Mutation by mutation: a minibinder against a DUF2271 domain-containing protein

The target is a DUF2271 domain-containing protein from Gilvimarinus, and the binder is an 83-residue minibinder.

Target sequence: MVSVKRLFIALVTGLCVNAQATELSITLEIPSMNVAEYHNPYVAVWIMHSASREITNGTVWYQIDENAEGEKWLKDMRLWWRRTGRSLDVPIDGVTAATHKPGTYNIDLNHITGELKPGPNQLYIEAAREVGGRELLSVEFDWPVQQAQSLTVQGETELGDIVVTLQP
Starting binder sequence: GEENLKGGKFSFKVEKEDLKEALKELKHIGLKNAKTEPSKDKDGKDSYIVFVVSKDKKQLELSKEIASDYSLVPLKDIKVIEL

In silico complex, binder last:
């Protein structure tokens, strides 16, 4: 079900421009690895508004369990933890989800587009893997989006190819 | 306007994995060519020392905010030398 944030004007006497929510999504690759002990990474995707440094959380993949044992390792996403993670009360509907095995995933961030502030913003992706490495990537973009665009960044270790898709 | 009071200098240590992003943030506040030196953290992992020389109080405070997010050493233990 598509969420429309704008009210259509009921009057028919004038031209109404249908407002469509800006689309923001990420295609994220978790690479396969040849290691003796593999664990799915924790992954955080968040956005910082450059001028205010305000943080909006998009998605957080971690081990969700009834005993909250997986929460102990959220701090391994060190930058995310310091900026926003330690103040969050997880789990959060629409933000937190389970970890994923190697593969390519589409992450829909349309649930946060209404919270983004105008001007330069930076989208961060951070991965941290138990008995493994850590990787931090970012992509700069302007908000609101004026033209459809795709922005790419490539990880070197814990993350693979990442494509950020922006549509007005 | 804002007073153009004294800047300052300090250094902080970052993980290797964070260096590129820390430098990018410093660049965004006007510190385009912060010097770095290779180092080790307390566990022997690769790290870097990032040197900040700010021109005024505003840049100093912004750089301290950035350092607080990245530094391997708590900000309270970082000595700031007024210029």
């Amino acid at each position: 079900m598509v969420s429309v944030k704008r009210l259509f004007i009921a009057l028919v006497t004038g031209l109404c421009v249908n407002a469509q929510a800006t689309e923001l999504s990420i295609t994220l690759e978790i690479p396969s690895m040849n290691v003796a002990e593999y664990h799915n990474p924790y992954v955080a995707v968040w956005i910082m508004h450059s001028a205010s440094r305000e943080i909006t959380n998009g998605t957080v993949w971690y081990q969700i369990d009834e005993n909250a044992e997986g929460e102990k390792w959220l701090k391994d996403m060190r930058l995310w933890w310091r900026r926003t993670g330690r103040s969050l009360d997880v789990p959060i509907d629409g933000v937190t989800a389970a970890t994923h095995k190697p593969g390519t995933y589409n992450i829909d961030l349309n649930h946060i587009t209404g919270e983004l502030k105008p001007g330069p913003n930076q989208l961060y992706i951070e991965a941290a893997r138990e008995v493994g490495g850590r990787e931090l990537l970012s992509v700069e973009f302007d908000w609101p989006v004026q033209q459809a665009q795709s922005l790419t960044v490539q990880g070197e270790t814990e993350l693979g190819d990442i494509v950020v898709t922006l549509q007005p | 306007g804002e007073e153009n009071l004294k800047g300052g200098k300090f250094s902080f240590k970052v993980e290797k994995e964070d260096l590129k992003e820390a430098l990018k943030e410093l660049k965004h506040i006007g510190l385009k060519n912060a010097k770095t030196e290779p180092s080790k953290d307390k566990d022997g992992k690769d790290s870097y020392i990032v040197f900040v020389v700010s021109k005024d109080k505003k840049q100093l405070e912004l750089s301290k905010e950035i350092a607080s997010d990245y530094s391997l050493v708590p900000l309270k233990d970082i000595k700031v030398i007024e210029l």

The structures described here are models, and every reported effect on binding comes from a computational interface score rather than an experiment.

The first variant carried one mutation, Glu21 to Gln, in the binder's first helix. In the starting design, which served as the first baseline, Glu21 packed against the target's Leu136 and hydrogen-bonded to its Ser138. The variant ranked far lower in the predictions, and the baseline stayed as it was. The model no longer settled on a reliable placement for Gln21, so its contacts can't be read. Gln is close to Glu in size and can still hydrogen-bond, so the negative charge probably matters here, although the listed contacts don't show what it answers to.

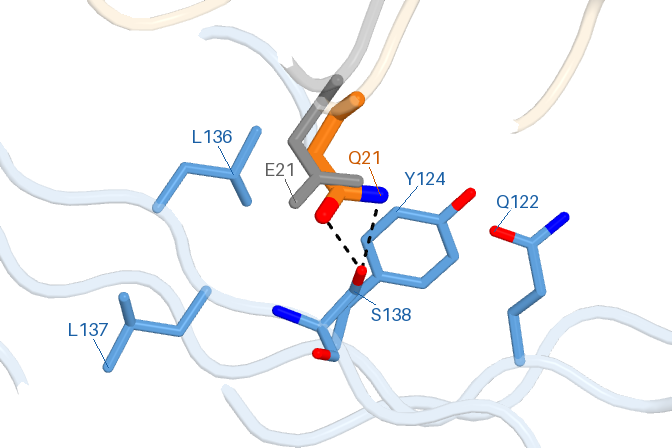
Glu21 (gray) and its replacement Gln (orange) in the binder, with the target's Gln122, Tyr124, Leu136, Leu137 and Ser138 in blue. These views use one predicted model apiece and draw its polar contacts as dashes; a bond that most other predictions lack is treated as absent in the text.

Next came Glu25 to Asp, one helical turn further along. Glu25 formed salt bridges with the target's Arg53 and Arg83 and a hydrogen bond to its Tyr124. This mutation was predicted to be deleterious, and it was not kept. Asp25 held on to the Tyr124 hydrogen bond but lost both salt bridges, while the binder's Asp69 gained packing on the target's Leu79. Asp has the same charge on a shorter side chain, so reach is the likely problem.

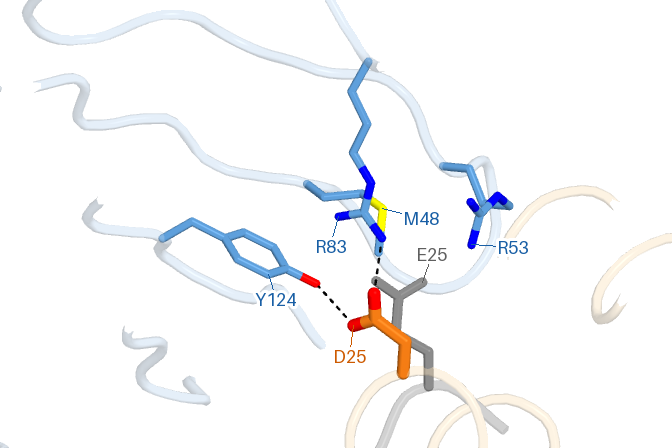
The binder's Glu25 to Asp mutation, with the target's Met48, Arg53, Arg83 and Tyr124.

The third variant changed Asp69 to Gln in the binder's second helix. Asp69 made salt bridges with the target's Arg53 and Arg83, packed on Arg83, and hydrogen-bonded to Arg82 through its own backbone. The modelled interaction became much weaker, so the baseline was unchanged. Gln69 had no dependable placement. A neutral side chain cannot form a salt bridge with arginine, which probably accounts for much of the loss.

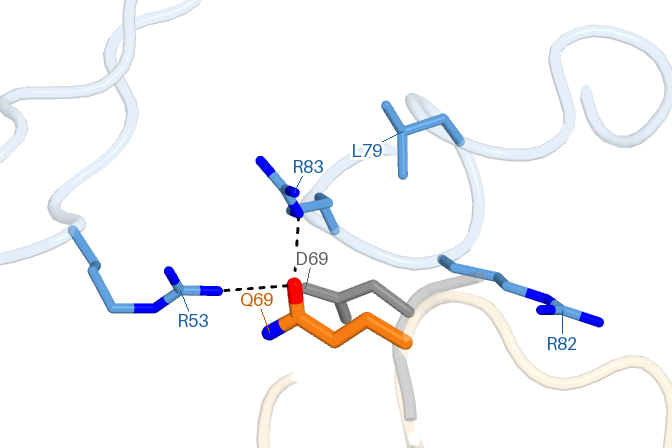
The binder's Asp69 to Gln mutation, with the target's Arg53, Leu79, Arg82 and Arg83.

Lys24 to Glu reversed a charge in the first helix, where Lys24 hydrogen-bonded to the target's Ser138. The change was predicted to destabilize the complex severely, and it was dropped. The position of Glu24 was too uncertain to interpret. The target's Glu140 lies close by, in contact with the binder's His28, so repulsion between two negative charges is a plausible cause.

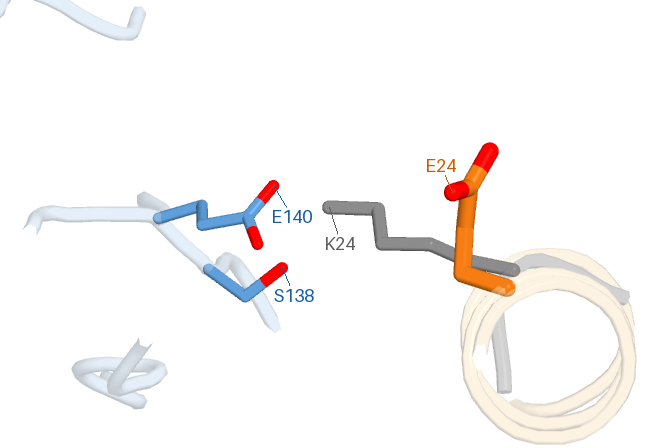
The binder's Lys24 to Glu mutation, with the target's Ser138 and Glu140.

Two mutations were then made together: Glu21 to Lys and Asp69 to Tyr. The original residues had the contacts already described, Glu21 with the target's Leu136 and Ser138, Asp69 with its three arginines. The double variant ranked far lower by prediction, leaving the baseline in place. Neither new residue was placed reliably. Both mutations remove a negative charge, which may be the shared fault, but the pair cannot say how much each contributed.

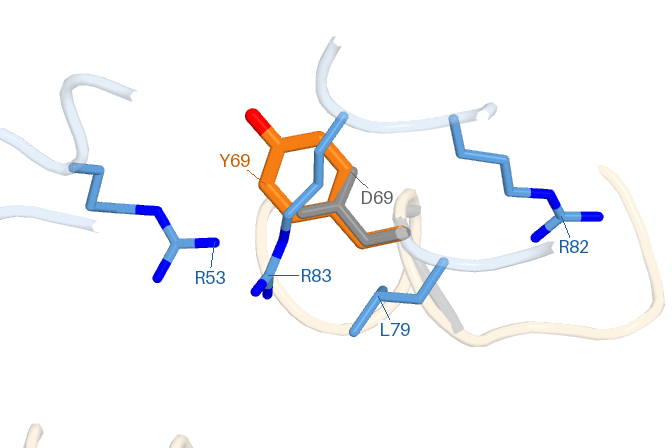
The binder's Asp69 to Tyr mutation, laid onto the earlier design's pose, with the target's Arg53, Leu79, Arg82 and Arg83.

Another pair joined Glu17 to Arg and Glu25 to Gln, both in the first helix. Glu17 made only marginal contact with the target's Arg134 and Leu136, whereas Glu25 held the salt bridges to Arg53 and Arg83. Together the mutations were predicted to be strongly deleterious, and neither was carried forward. No trustworthy contacts emerged for either residue. Arg17 would bring positive charge towards Arg134, and Gln25 cannot form salt bridges; either could have hurt, and the two effects are not separated.

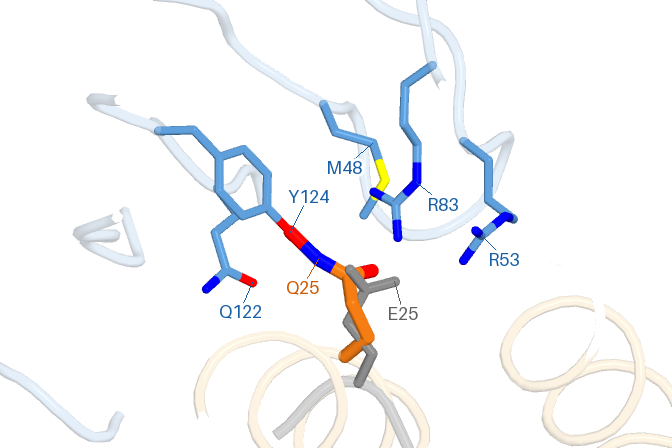
The binder's Glu25 to Gln mutation, with the target's Met48, Arg53, Arg83, Gln122 and Tyr124.

Position 17 was then changed alone, from Glu to Met, starting from the same slight contact with Arg134 and Leu136. This variant ranked higher in the predictions and became the new baseline. Met17 packed on the target's Arg134. A long, flexible, nonpolar side chain can lie against the carbon-rich part of an arginine, which may be worth more here than a charge that formed no clear salt bridge.

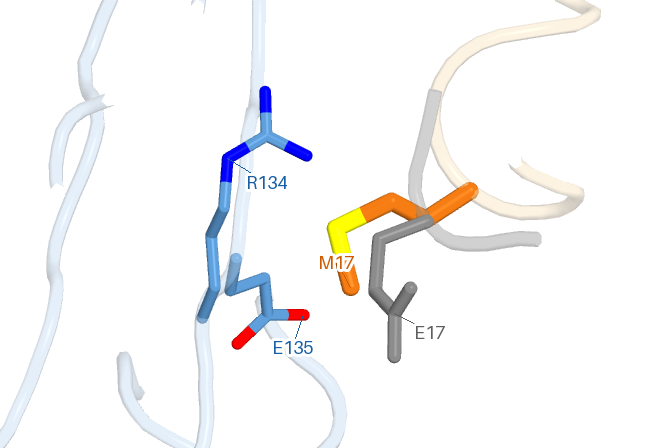
The binder's Glu17 to Met mutation, with the target's Arg134 and Glu135.

On that baseline, Asp18 to Tyr was combined with Leu19 to Phe. Asp18, in the first helix, formed salt bridges with the target's Arg78 and Arg134; Leu19 had no lasting contact with the target. The pair was predicted to stabilize the complex, and both mutations were carried forward. Tyr18 packed on Arg78, Leu79 and Leu136 and hydrogen-bonded to Glu126 and Arg134, while Phe19 still made no steady contact. Elsewhere, Glu25 lost its hydrogen bond to Tyr124 and His28 its packing on Gln122. Tyr18's ring and hydroxyl suit this mix of nonpolar and charged neighbors, so it is the likelier source of the gain, but the two mutations were not tested apart.

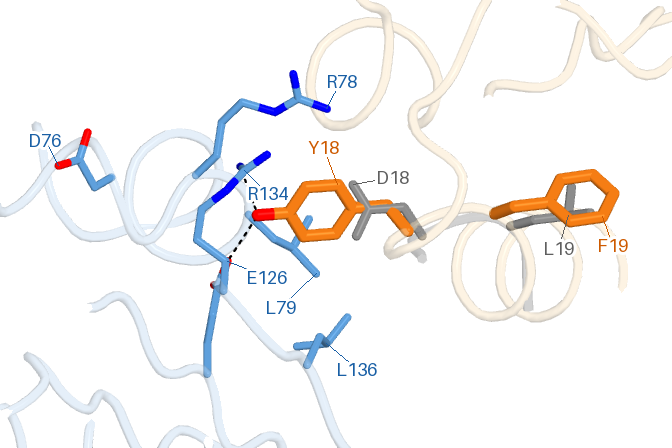
The binder's Asp18 to Tyr and Leu19 to Phe mutations, with the target's Asp76, Arg78, Leu79, Glu126, Arg134 and Leu136.

Glu25 to Ala followed. In the new baseline, Glu25 packed on the target's Met48 and kept its salt bridges with Arg53 and Arg83. With Ala, the modelled interaction got weaker, and Glu25 stayed. Ala25 made no steady contact. The binder's Lys24, His28 and Glu65 picked up some contacts, but Tyr18 and Glu21 lost others. The small, neutral side chain probably left the two arginines without their partner.

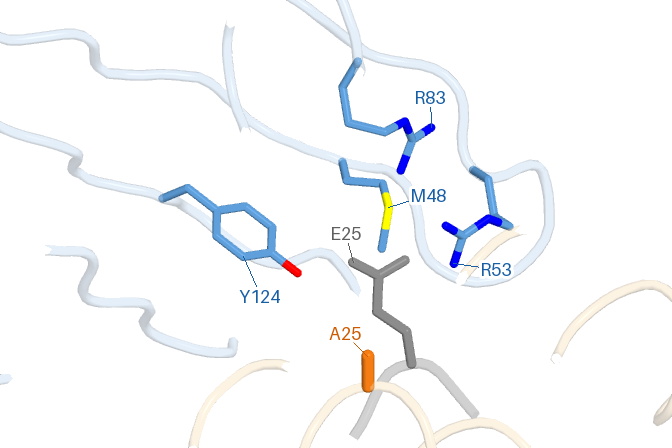
The binder's Glu25 to Ala mutation, with the target's Met48, Arg53, Arg83 and Tyr124.

The next variant paired Tyr18 to Phe with Glu21 to Gln. Tyr18 had the packing and hydrogen bonds just described; Glu21 now hydrogen-bonded to the target's Tyr124 and Ser138 and packed on Tyr124 and Leu136. The pair was predicted to be deleterious, so the baseline held. Phe18 kept its packing on Arg78, Leu79 and Leu136 but lost both hydrogen bonds, as expected without a hydroxyl. Gln21 kept only Leu136 and Ser138. The cost can't be divided between them.

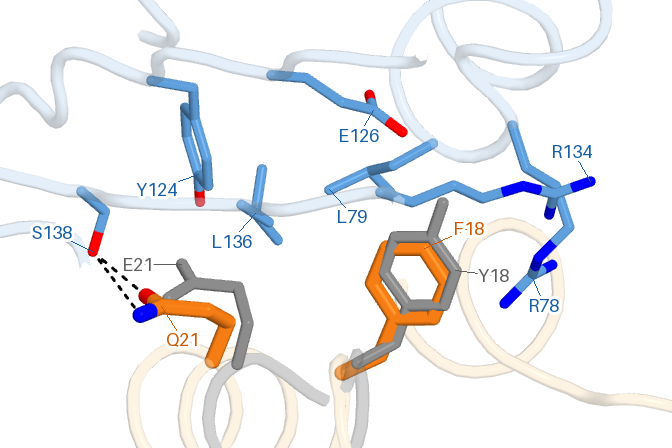
The binder's Tyr18 to Phe and Glu21 to Gln mutations, with the target's Arg78, Leu79, Tyr124, Glu126, Arg134, Leu136 and Ser138.

Glu25 to Trp put a large aromatic residue where Glu25 packed on Met48 and bridged to Arg53 and Arg83. The variant ranked far lower in the predictions and was set aside. Trp25 was not short of contacts: it packed on the target's Met48, Ser50 and Gln122 and hydrogen-bonded to Tyr124. It had no salt bridges, though, and Tyr18 lost its packing on Arg78 and its hydrogen bond to Arg134. Added surface evidently did not make up for the missing charge in the model.

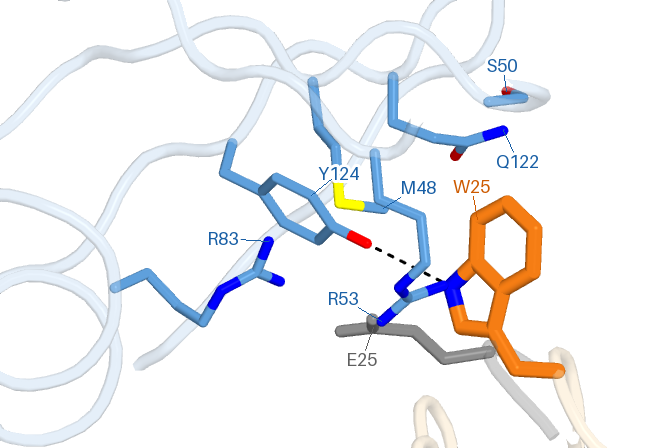
The binder's Glu25 to Trp mutation, with the target's Met48, Ser50, Arg53, Arg83, Gln122 and Tyr124.

Glu15 to Lys, in the binder's first strand, was tested with Asp69 to Tyr. Glu15 made salt bridges with the target's Arg78 and Arg134, and Asp69 with Arg83. The double variant was predicted to destabilize the complex severely, and the baseline remained. Neither replacement had a reliable placement. Lys15 would set positive charge against arginines and Tyr69 gives up a negative one, so both may contribute.

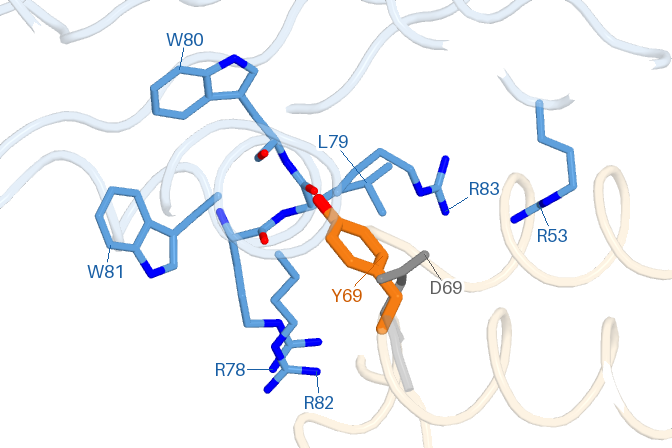
The binder's Asp69 to Tyr mutation, laid onto the earlier design's pose, with the target's Arg53, Arg78, Leu79, Trp80, Trp81, Arg82 and Arg83.

A further pair made Glu25 into Arg and Asp69 into Glu, the first reversing a charge and the second only lengthening the side chain. Both original residues faced the target's Arg83. The modelled interaction became much weaker, and neither mutation was kept. Contacts could not be read with confidence. Arg25 would probably repel Arg53 and Arg83; whether Glu69 also did harm is unresolved.

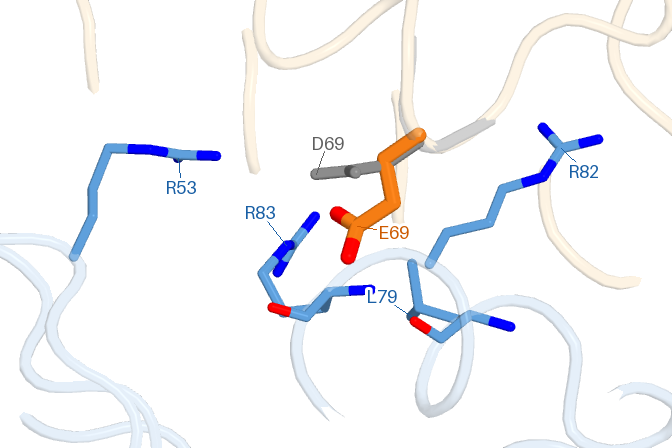
The binder's Asp69 to Glu mutation, laid onto the earlier design's pose, with the target's Arg53, Leu79, Arg82 and Arg83.

Met17 to Leu swapped one nonpolar residue for another where Met17 packed on the target's Arg134 and Glu135. It was predicted to be neutral, and Met17 was retained. Leu17 packed on the same two residues, which fits two side chains of similar size and polarity.

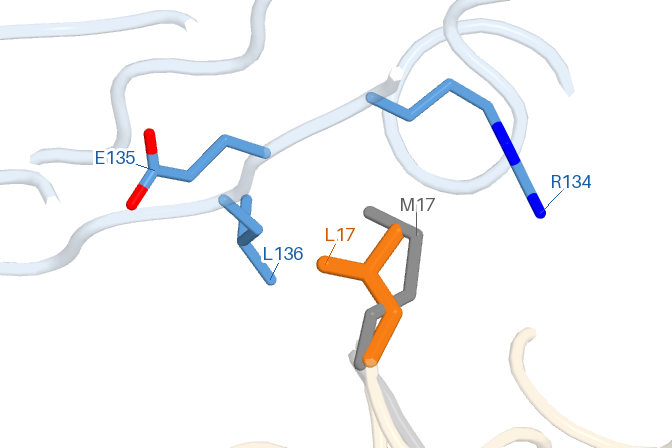
The binder's Met17 to Leu mutation, with the target's Arg134, Glu135 and Leu136.

Leu72 to Gly was made in a loop, where Leu72 only grazed the target's Arg78. The mutation was predicted to be beneficial and entered the baseline. Gly72 made just a slight contact with Arg82. Meanwhile Glu21 gained packing on Leu137 and a hydrogen bond to the backbone of Ser138, and Tyr18 traded some contacts for others. Removing a bulky side chain may have let the binder resettle, but the contacts don't firmly explain the gain.

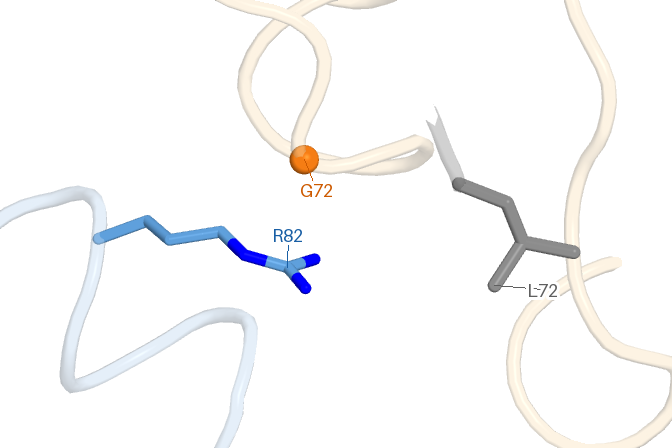
The binder's Leu72 to Gly mutation, with the old binder laid onto the new pose and the target's Arg82.

His28 to Arg returned to the first helix, where His28 packed on the target's Gln122 and Glu140 and hydrogen-bonded to Glu140. The variant ranked lower by prediction, and His28 stayed. Arg28 found no steady contact, though Met17 regained packing on Glu135. Arg could in principle pair with Glu140, so charge doesn't explain the result; its greater length and flexibility may fit poorly.

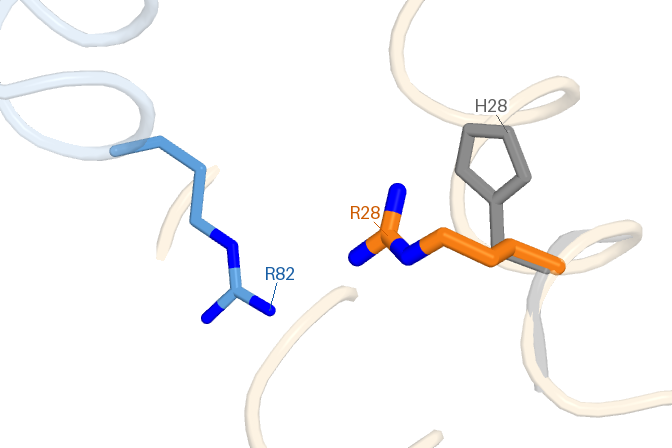
The binder's His28 to Arg mutation, with the old binder laid onto the new pose and the target's Arg82.

The best design overall was therefore the Leu72 to Gly variant, which also carries Glu17 to Met, Asp18 to Tyr and Leu19 to Phe. It is predicted to bind far better than the starting design.

Final binder sequence: GEENLKGGKFSFKVEKMYFKEALKELKHIGLKNAKTEPSKDKDGKDSYIVFVVSKDKKQLELSKEIASDYSGVPLKDIKVIEL

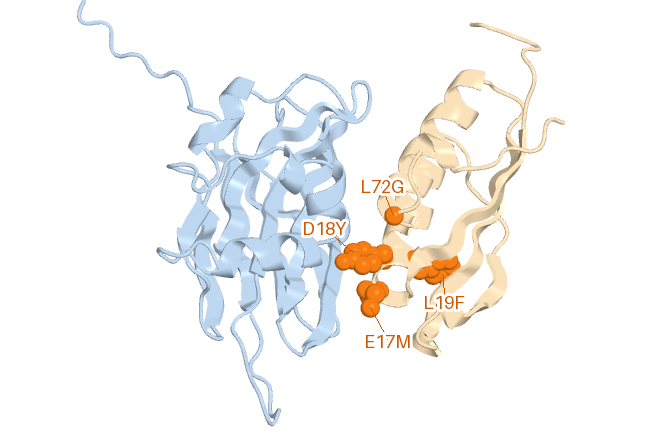
The whole final complex, with the target in pale blue, the binder in pale orange, and the side chains that differ from the start as orange spheres.

What the predictions favor against this target is, first, negative charge facing its arginines. Binder position 25 wants Glu: Asp, Ala and Trp each did worse alone, and Gln and Arg failed in pairs. Position 69 favors Asp; Gln failed alone, while Tyr and Glu were tested only alongside other mutations. Glu15 probably belongs to the same group, though it was never changed by itself.

Position 21 also favors Glu, beside the target's Leu136 and Ser138. Position 24 favors Lys over Glu near Ser138 and Glu140, and position 28 favors His over Arg. Around the target's Arg134, position 17 suits a nonpolar side chain, Met or Leu alike, and position 18 appears to suit Tyr, with the reservation that Phe19 arrived with it. Gly at loop position 72 is favored for reasons that remain unclear.

The things to avoid are positive charge facing the arginine cluster, loss of the acidic groups at 21, 25 and 69, and the assumption that a bigger side chain with more contacts will raise the predicted binding strength.